# Side-chain recognition of the Obg OCT domain by a helical minibinder

The target was the OCT domain of the GTPase Obg from Moorella thermoacetica. Its binding site combined a helix, the loop preceding it and the C-terminal strand and tail, with hydrophobic side chains lying among largely acidic neighbours.

Target sequence: VTAPEEEKVTALAPEELTIEREGQVFIVKNPDVERRVAMTYLDNEEAVRRLQVYLKQKGVDDALRRAGAATGAIIRIGKFEFEYVE

Starting binder, 73 residues in three helices: QSPRERRLERIARRAEARFERAVARGEATRERLKLLAFNLLLLKIKVKEVGDRRLLRFVESTIARVKRELARH

This is the structural model for those sequences.
Amino acid sequence: VTAPEEEKVTALAPEELTIEREGQVFIVKNPDVERRVAMTYLDNEEAVRRLQVYLKQKGVDDALRRAGAATGAIIRIGKFEFEYVE
Amino acid sequence: QSPRERRLERIARRAEARFERAVARGEATRERLKLLAFNLLLLKIKVKEVGDRRLLRFVESTIARVKRELARH
Repeated sequence: VTAPEEEKVTALAPEELTIEREGQVFIVKNPDVERRVAMTYLDNEEAVRRLQVYLKQKGVDDALRRAGAATGAIIRIGKFEFEYVE
Repeated sequence: QSPRERRLERIARRAEARFERAVARGEATRERLKLLAFNLLLLKIKVKEVGDRRLLRFVESTIARVKRELARH
């Protein structure tokens, strides 16, 4: 009898958004945020606009600012690194 | 020009310089160019908000150059 499906369902409950520091890099940790960035065509203007709205709604901007990020900081979400712009 | 516009312009110039350097060094991989495009598109949104048409054209021109380089990959 396997019970891993129940653990998986429980892990899909509330999302936790945390910011970790690795030197001068701010790492955004949240499964849904990481997935959304990974699935976004980063060279498509409409997709990027939607991603920006999503990140704002999830509180990523606020969390980054509280963690000390300022314009020019390097942000990592999943395997992607980019420059933070306030 | 407001302080916000000056800050956005500095960021735009740095992004353009990063692009030029990546191409010059042969480091303009598909993934890196997509990330540069992402940063420039985010910047474009901010530049449109402040209404700086000259800076908007500079950012749009840079985006076009990055996309042309992407098309070569």

Binder helix 2 initially lay against the target's loop at Leu42 and Asp43, its helix from Glu45 to Gln52 and its strand around Phe82. Helix 1 reached target Thr71, Glu83 and Val85, while helix 3 met Asp43. All structures and binding outcomes here were computed, and none was measured. Each trial modified the incumbent, the best design up to that point.

## 1. Arg14 to Leu

Predicted engagement of the target waned when binder Arg14 became Leu. The helix 1 arginine had formed a salt bridge with target Glu83, and the variant could not be placed reliably. Leucine cannot pair with a carboxylate, which probably explained the loss.

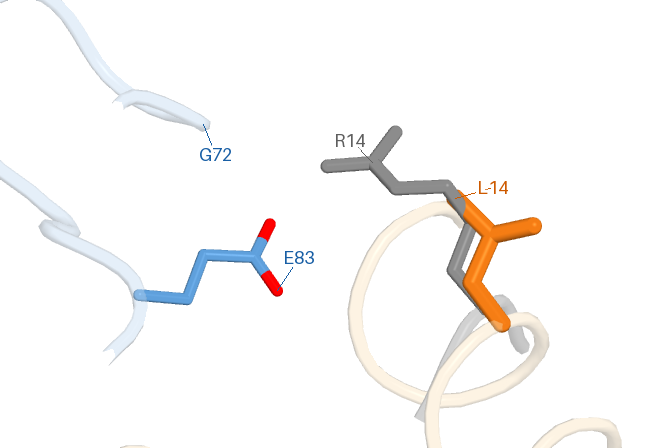
Binder Arg14 (gray) changed to Leu (orange), with target Gly72 and Glu83 in blue. In every panel, a dashed line is a polar contact in that particular model; a bond that most other predictions lack is treated as absent in the text.

## 2. Lys46 to Arg

With Lys46 changed to Arg, the binder was predicted to outperform the incumbent. The helix 2 lysine had simply rested against target Val85. Arginine formed a salt bridge with target Asp61, packed against Val85 and Glu86, and hydrogen-bonded to their backbone.

Its broad guanidinium group apparently tied the target's helix to its tail, outweighing the loss of binder Ile11's contact with Val85 and binder Arg18's bridge to Glu83. The change was carried forward.

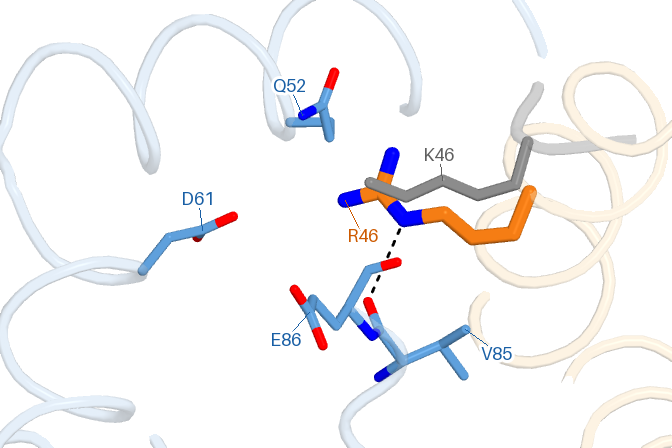
Binder Lys46 to Arg, with target Gln52, Asp61, Val85 and Glu86.

## 3. Ala37 to Glu

For the binder's Ala37 to Glu variant, binding was expected to deteriorate. Both residues lay against target Asp43 from helix 2, but with glutamate present, binder Lys67 and Leu70 lost their hold on that aspartate, and Arg46 stopped packing against target Glu86. Repulsion between neighbouring acids was a plausible cause. New contacts with target Glu45 and Arg49 did not compensate, and alanine stayed.

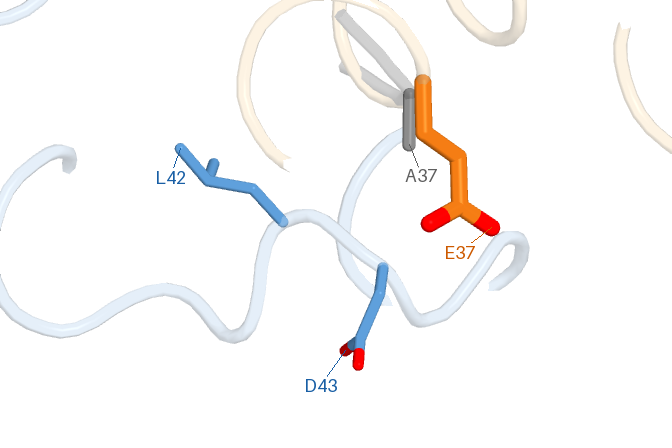
Binder Ala37 to Glu, with target Leu42 and Asp43.

## 4. Phe38 to Arg

The consequence of changing binder Phe38 to Arg was greatly weakened predicted binding. From helix 2, the ring had nestled among target Leu42, Val48, Leu51 and Phe82, while its backbone hydrogen-bonded to that of Leu42. No dependable complex emerged for the variant, presumably because this hydrophobic cluster offered a buried charge no partner.

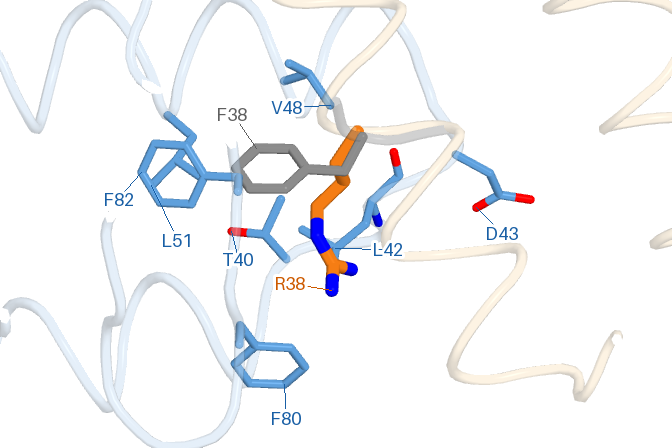
Binder Phe38 to Arg, laid onto the earlier design's pose, with target residues including Leu42, Val48, Leu51 and Phe82.

## 5. Leu41 to Val

Modelled engagement fell sharply when binder Leu41 became Val. The leucine, on helix 2, had spanned target Asp43, Glu45 and Val48, and without it the binder's placement was uncertain. Valine is shorter and less favourable in a helix, so either reach or local structure may have suffered.

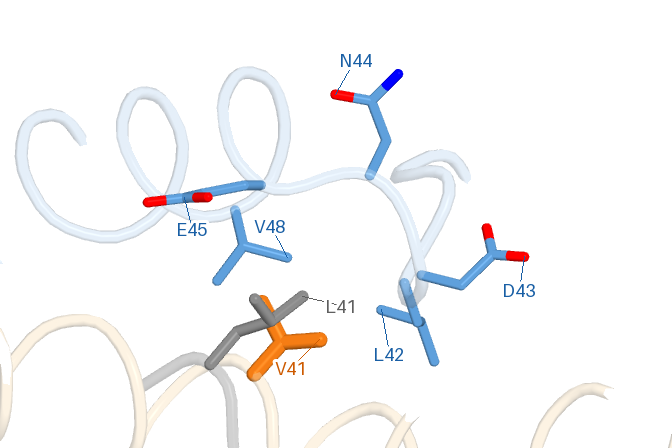
Binder Leu41 to Val, with target Leu42, Asp43, Asn44, Glu45 and Val48.

## 6. Ile45 to His and Arg46 to Trp

A binder combining Ile45 to His with Arg46 to Trp was computed to fall far short of the incumbent. On helix 2, Ile45 had touched target Gln52, and Arg46 had linked target Asp61 to the tail. The variant had no convincing binding mode. Tryptophan could not have supplied the salt bridge, but this trial did not separate the two changes.

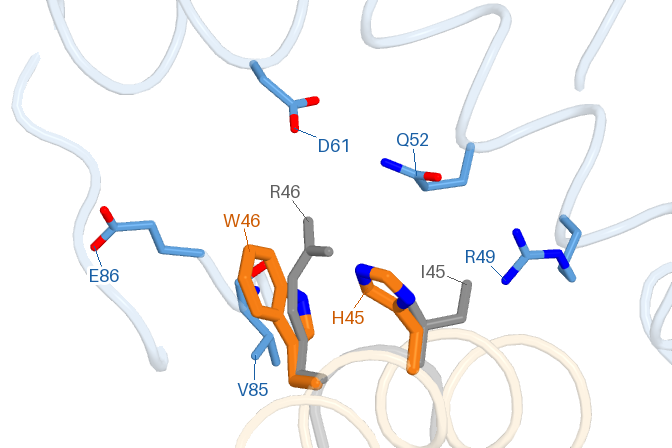
Binder Ile45 to His and Arg46 to Trp, laid onto the earlier design's pose, with target Arg49, Gln52, Asp61, Val85 and Glu86.

## 7. Ile11 to Val and Phe38 to Ile

With binder Ile11 changed to Val and Phe38 to Ile, binding was expected to deteriorate severely. Ile11, on helix 1, had lain against target Glu83, while Phe38 had occupied the hydrophobic cluster. The new complex was too uncertain to interpret. Isoleucine may have failed to fill the space left by a flat ring, although this pairing alone could not assign the blame.

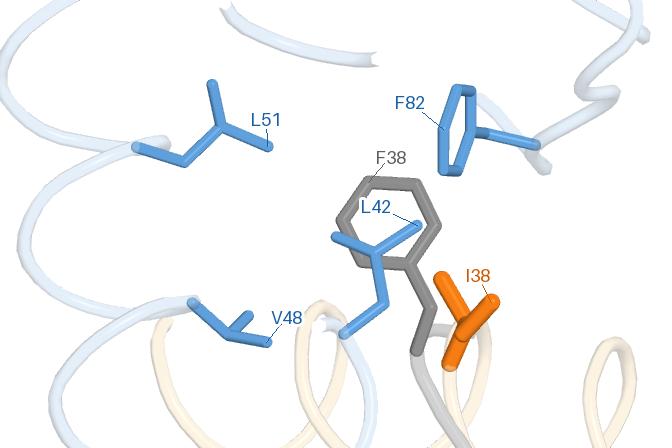
Binder Phe38 to Ile, with target Leu42, Val48, Leu51 and Phe82.

## 8. Leu8 to Ile and Lys44 to Phe

Changing binder Leu8 to Ile and Lys44 to Phe resulted in much weaker predicted binding. Leu8, on helix 1, had only grazed target Val85, whereas Lys44, on helix 2, had lain along target Glu45 and formed a salt bridge with it. No trustworthy arrangement was found. Removal of the charge pair seemed the likelier cause, but neither change was isolated.

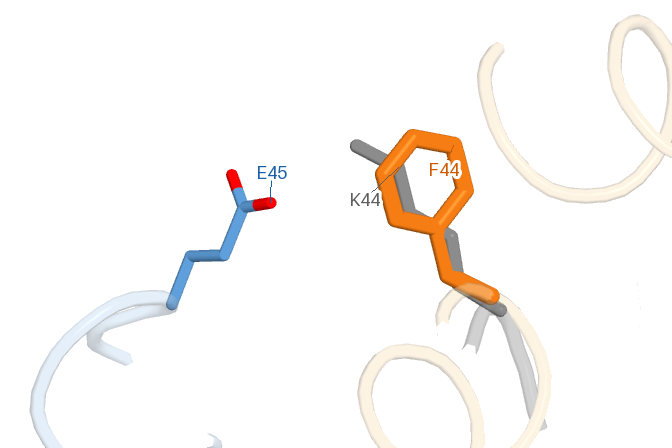
Binder Lys44 to Phe, with target Glu45.

## 9. Ile45 to Trp

Computed engagement dropped steeply for the binder's Ile45 to Trp variant. Isoleucine had sat against Gln52 on the target helix, and its replacement left the docking unresolved. The indole may have been too bulky for the space between the helices.

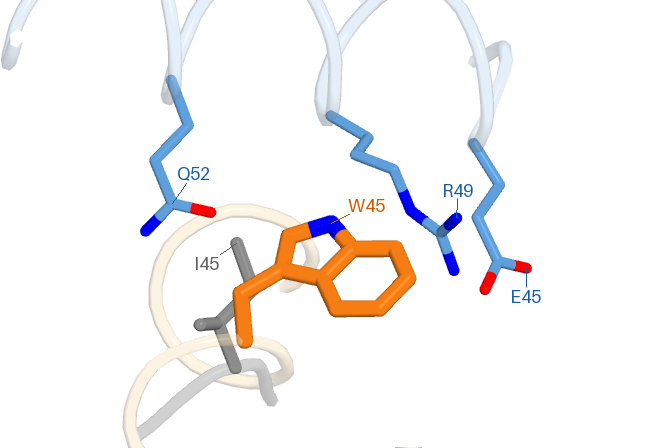
Binder Ile45 to Trp, with target Glu45, Arg49 and Gln52.

## 10. Arg46 to Val

With Arg46 changed to Val, the binder was predicted to underperform the incumbent. Valine still touched target Val85 but gave up the Asp61 salt bridge and the hydrogen bonds to the tail. Binder Arg18, Asn39 and Ile45 gained contacts without making up the difference, suggesting that arginine's value lay in its polar tip. Arg46 was retained.

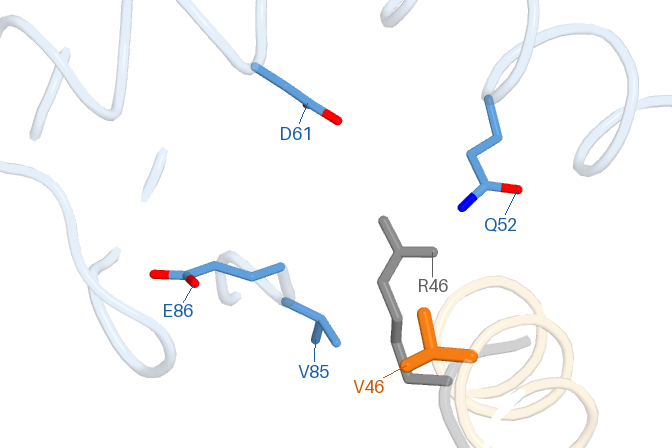
Binder Arg46 to Val, with target Gln52, Asp61, Val85 and Glu86.

## 11. Ile45 to Thr

For the binder's Ile45 to Thr variant, binding was expected to worsen greatly. No reliable structure showed what became of the contact with target Gln52. Threonine keeps isoleucine's branching but is smaller and more polar. Taken with the tryptophan result, this suggested a need for a medium-sized nonpolar side chain.

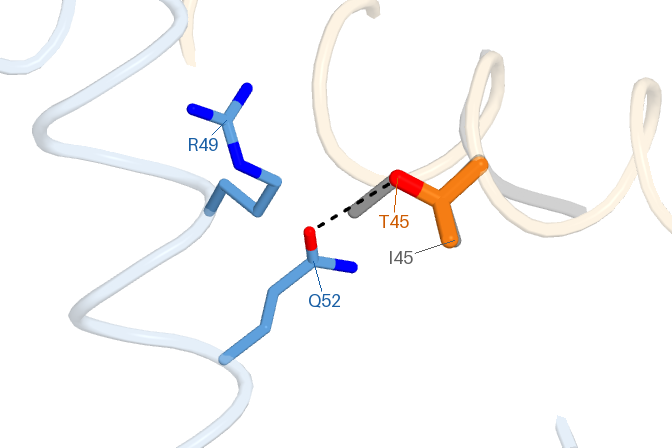
Binder Ile45 to Thr, with target Arg49 and Gln52.

## 12. Leu41 to Tyr and Lys48 to Glu

The consequence of changing binder Leu41 to Tyr and Lys48 to Glu was greatly strengthened predicted binding. Tyrosine kept leucine's contacts with target Asp43, Glu45 and Val48 and extended to Asn44. Further along helix 2, Lys48 had only brushed target Glu45, whereas glutamate formed a salt bridge with target Arg49. Binder Lys34 also met target Asp43, and binder Ile45 regained Arg49.

There were apparent costs: binder Glu48 and Lys44 lay near the like charges of target Glu45 and Arg49, respectively, and binder Arg46 lost its packing against Glu86. Wider coverage of the loop, the new charge pair or both may have outweighed these. The two changes entered the incumbent together.

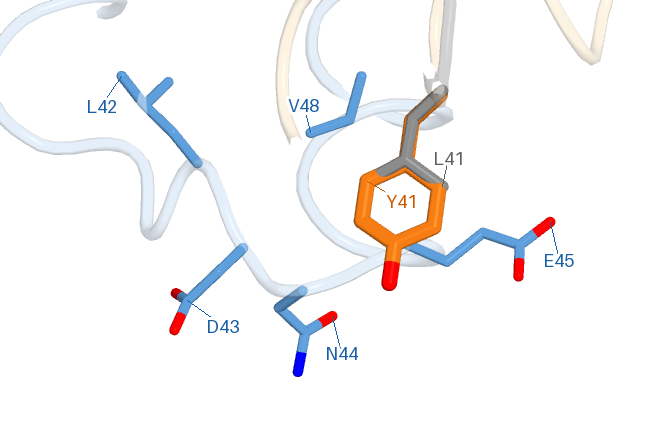
Binder Leu41 to Tyr, with target Leu42, Asp43, Asn44, Glu45 and Val48.

## 13. Ile11 to Val

Predicted engagement intensified when binder Ile11 became Val. Isoleucine had touched target Glu83, and valine touched Val85 as well. Binder Arg18 recovered its bridge to Glu83, Asn39 packed against that glutamate, and Arg46 again packed against target Glu86, though binder Leu8 left Val85.

The smaller side chain may have let helix 1 settle more closely, and it was kept. The result also pointed to Phe38 to Ile as the harmful change in trial 7, although the surrounding sequence differed.

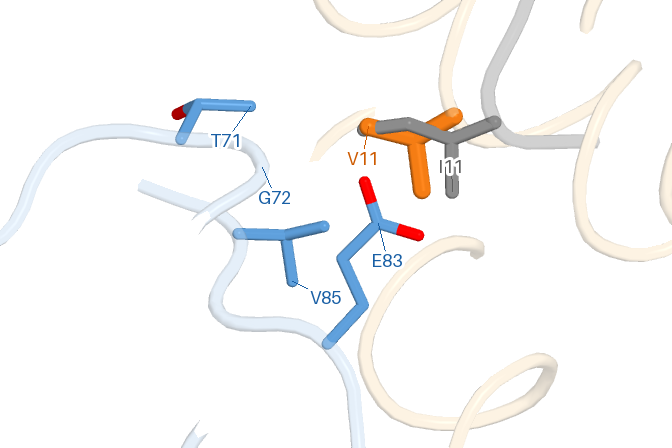
Binder Ile11 to Val, with target Thr71, Gly72, Glu83 and Val85.

## 14. Arg18 to Glu

With Arg18 changed to Glu, the binder was computed to perform much like the incumbent. This helix 1 position lost its salt bridge to target Glu83 and found no lasting replacement, while binder Leu35 and Asn39 lost packing against the target strand. The bridge seemed dispensable, perhaps because binder Arg14 already paired with Glu83. The change was not adopted.

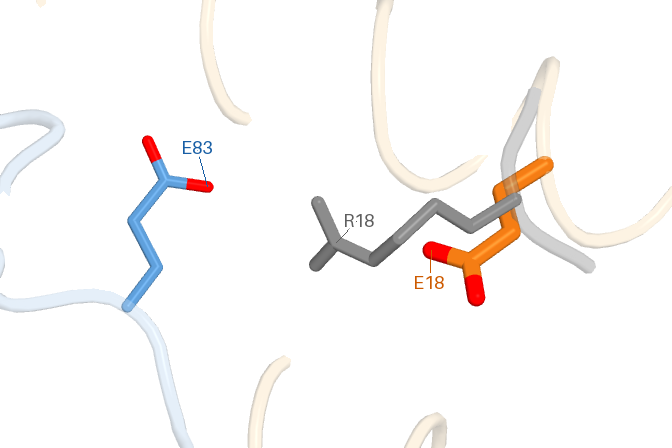
Binder Arg18 to Glu, with target Glu83.

## 15. Leu70 to Ala

For the binder's Leu70 to Ala variant, binding was expected to persist essentially unchanged. Leucine had reached target Asp43 from helix 3, whereas alanine made no consistent contact. Binder Lys34 gained packing against target Leu42, and binder Asn39 lost it against Glu83. The leucine's contact apparently contributed little, and the incumbent stood.

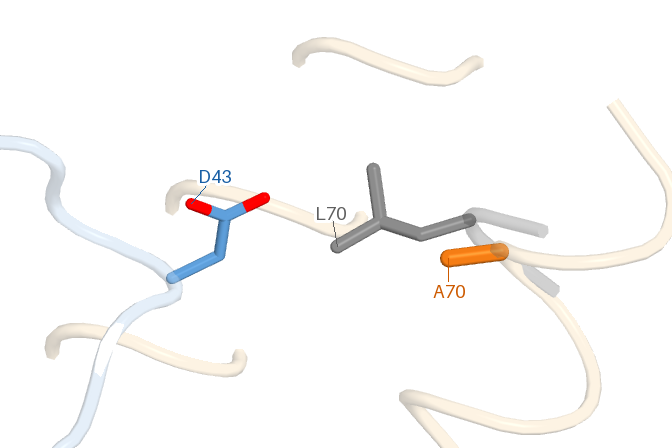
Binder Leu70 to Ala, with target Asp43.

## 16. Asn39 to Gln

Changing binder Asn39 to Gln strengthened modelled binding. On helix 2, glutamine preserved both the packing against target Glu83 and the hydrogen bond to its backbone, but gave up Phe82. Binder Leu8 and Leu43 came against target Val85. The extra methylene may have maintained the hydrogen bond while allowing a better fit nearby. This variant became the incumbent.

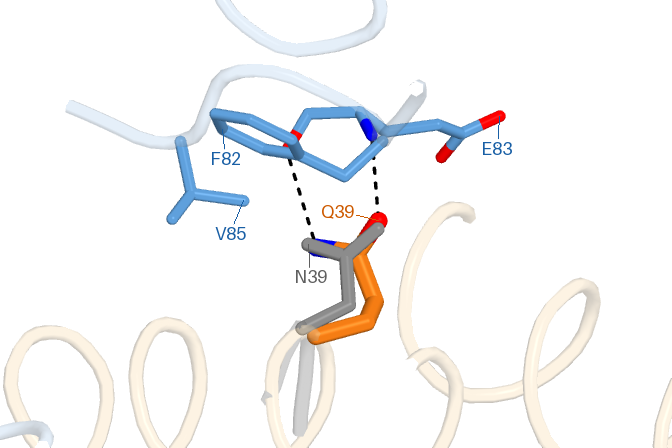
Binder Asn39 to Gln, with target Phe82, Glu83 and Val85.

## 17. Arg7 to Ser

Predicted engagement stayed about the same when binder Arg7 became Ser. Both residues rested against target Thr71 from helix 1, so neither length nor charge appeared important at this loop. Arginine remained.

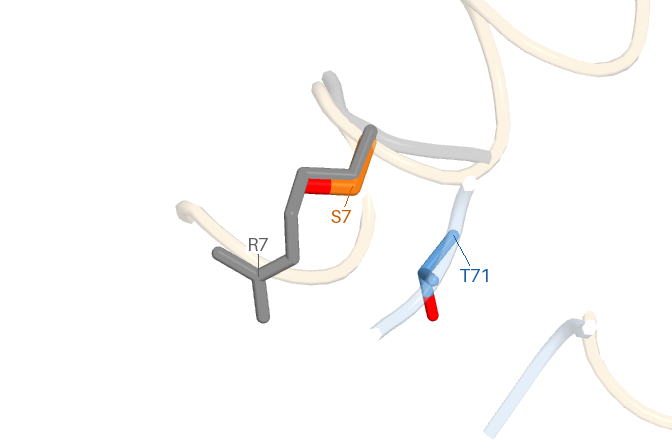
Binder Arg7 to Ser, with target Thr71.

## 18. Arg46 to Leu

With Arg46 changed to Leu, the binder was predicted to underperform the incumbent by a wide margin. It adopted a different pose, in which leucine met target Leu42 and Phe80 instead of Asp61 and the tail. Losing the polar anchor while exposing a hydrophobic side chain may have encouraged this rearrangement.

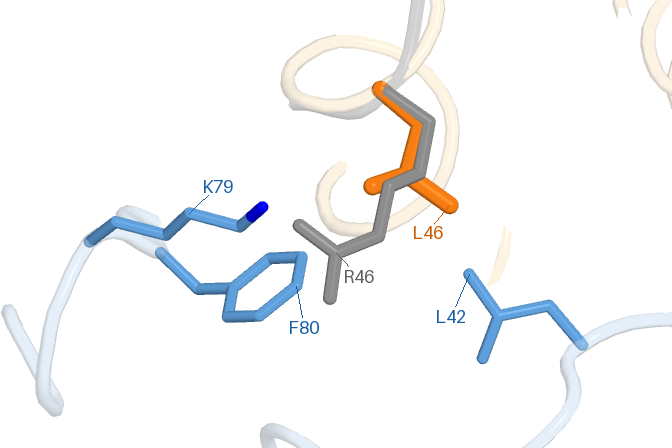
Binder Arg46 to Leu, with the old binder laid onto the new pose beside target Leu42, Lys79 and Phe80.

## 19. Arg46 to Tyr

For the binder's Arg46 to Tyr variant, binding was expected to deteriorate greatly. The pose again differed, with tyrosine against target Leu42 and Phe80 and hydrogen-bonded to the backbone of target Ala38. A neutral hydroxyl apparently could not stand in for the guanidinium between Asp61 and the tail, and arginine was kept.

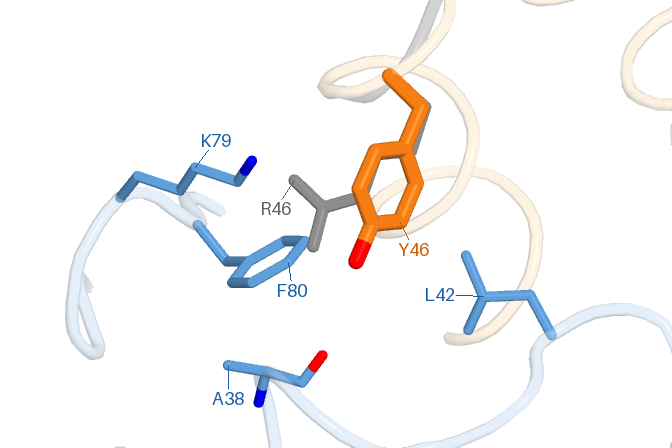
Binder Arg46 to Tyr, with the old binder laid onto the new pose beside target Ala38, Leu42, Lys79 and Phe80.

## The resulting design and the target's preferences

The best design carried Ile11 to Val, Asn39 to Gln, Leu41 to Tyr, Lys46 to Arg and Lys48 to Glu. Its predicted binding was far better than that of the starting binder, and its interface was modelled with confidence.

Final sequence: QSPRERRLERVARRAEARFERAVARGEATRERLKLLAFQLYLLKIRVEEVGDRRLLRFVESTIARVKRELARH

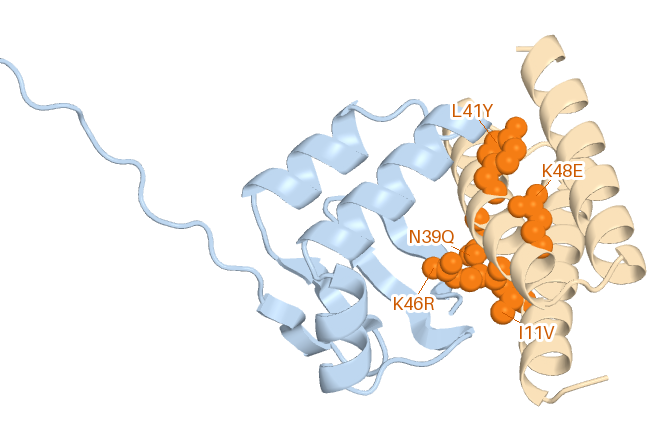
The final complex, with the target pale blue, the binder pale orange and the side chains that differ from the start as orange spheres.

The predictions favored an interface carried by binder helix 2. At its centre, they preferred phenylalanine at position 38 in the target's hydrophobic cluster, a large side chain at 41 across the adjoining loop and a medium-sized nonpolar one at 45. Tyrosine at 41 was favored together with glutamate at 48, opposite target Arg49.

Around this centre, they favored arginine at binder position 46 to join target Asp61 to the tail, glutamine at 39 for the strand backbone and a compact valine at 11. Positive charges facing target Glu83 and Glu45 seemed worth keeping at binder position 14 and, less certainly, 44. Positions 7, 18 and 70 tolerated the replacements tried.

The predictions argued against an acid at binder position 37, a charge or probably any loss of the ring at 38, a short branched residue at 41, bulky or polar residues at 45, and uncharged replacements at 46.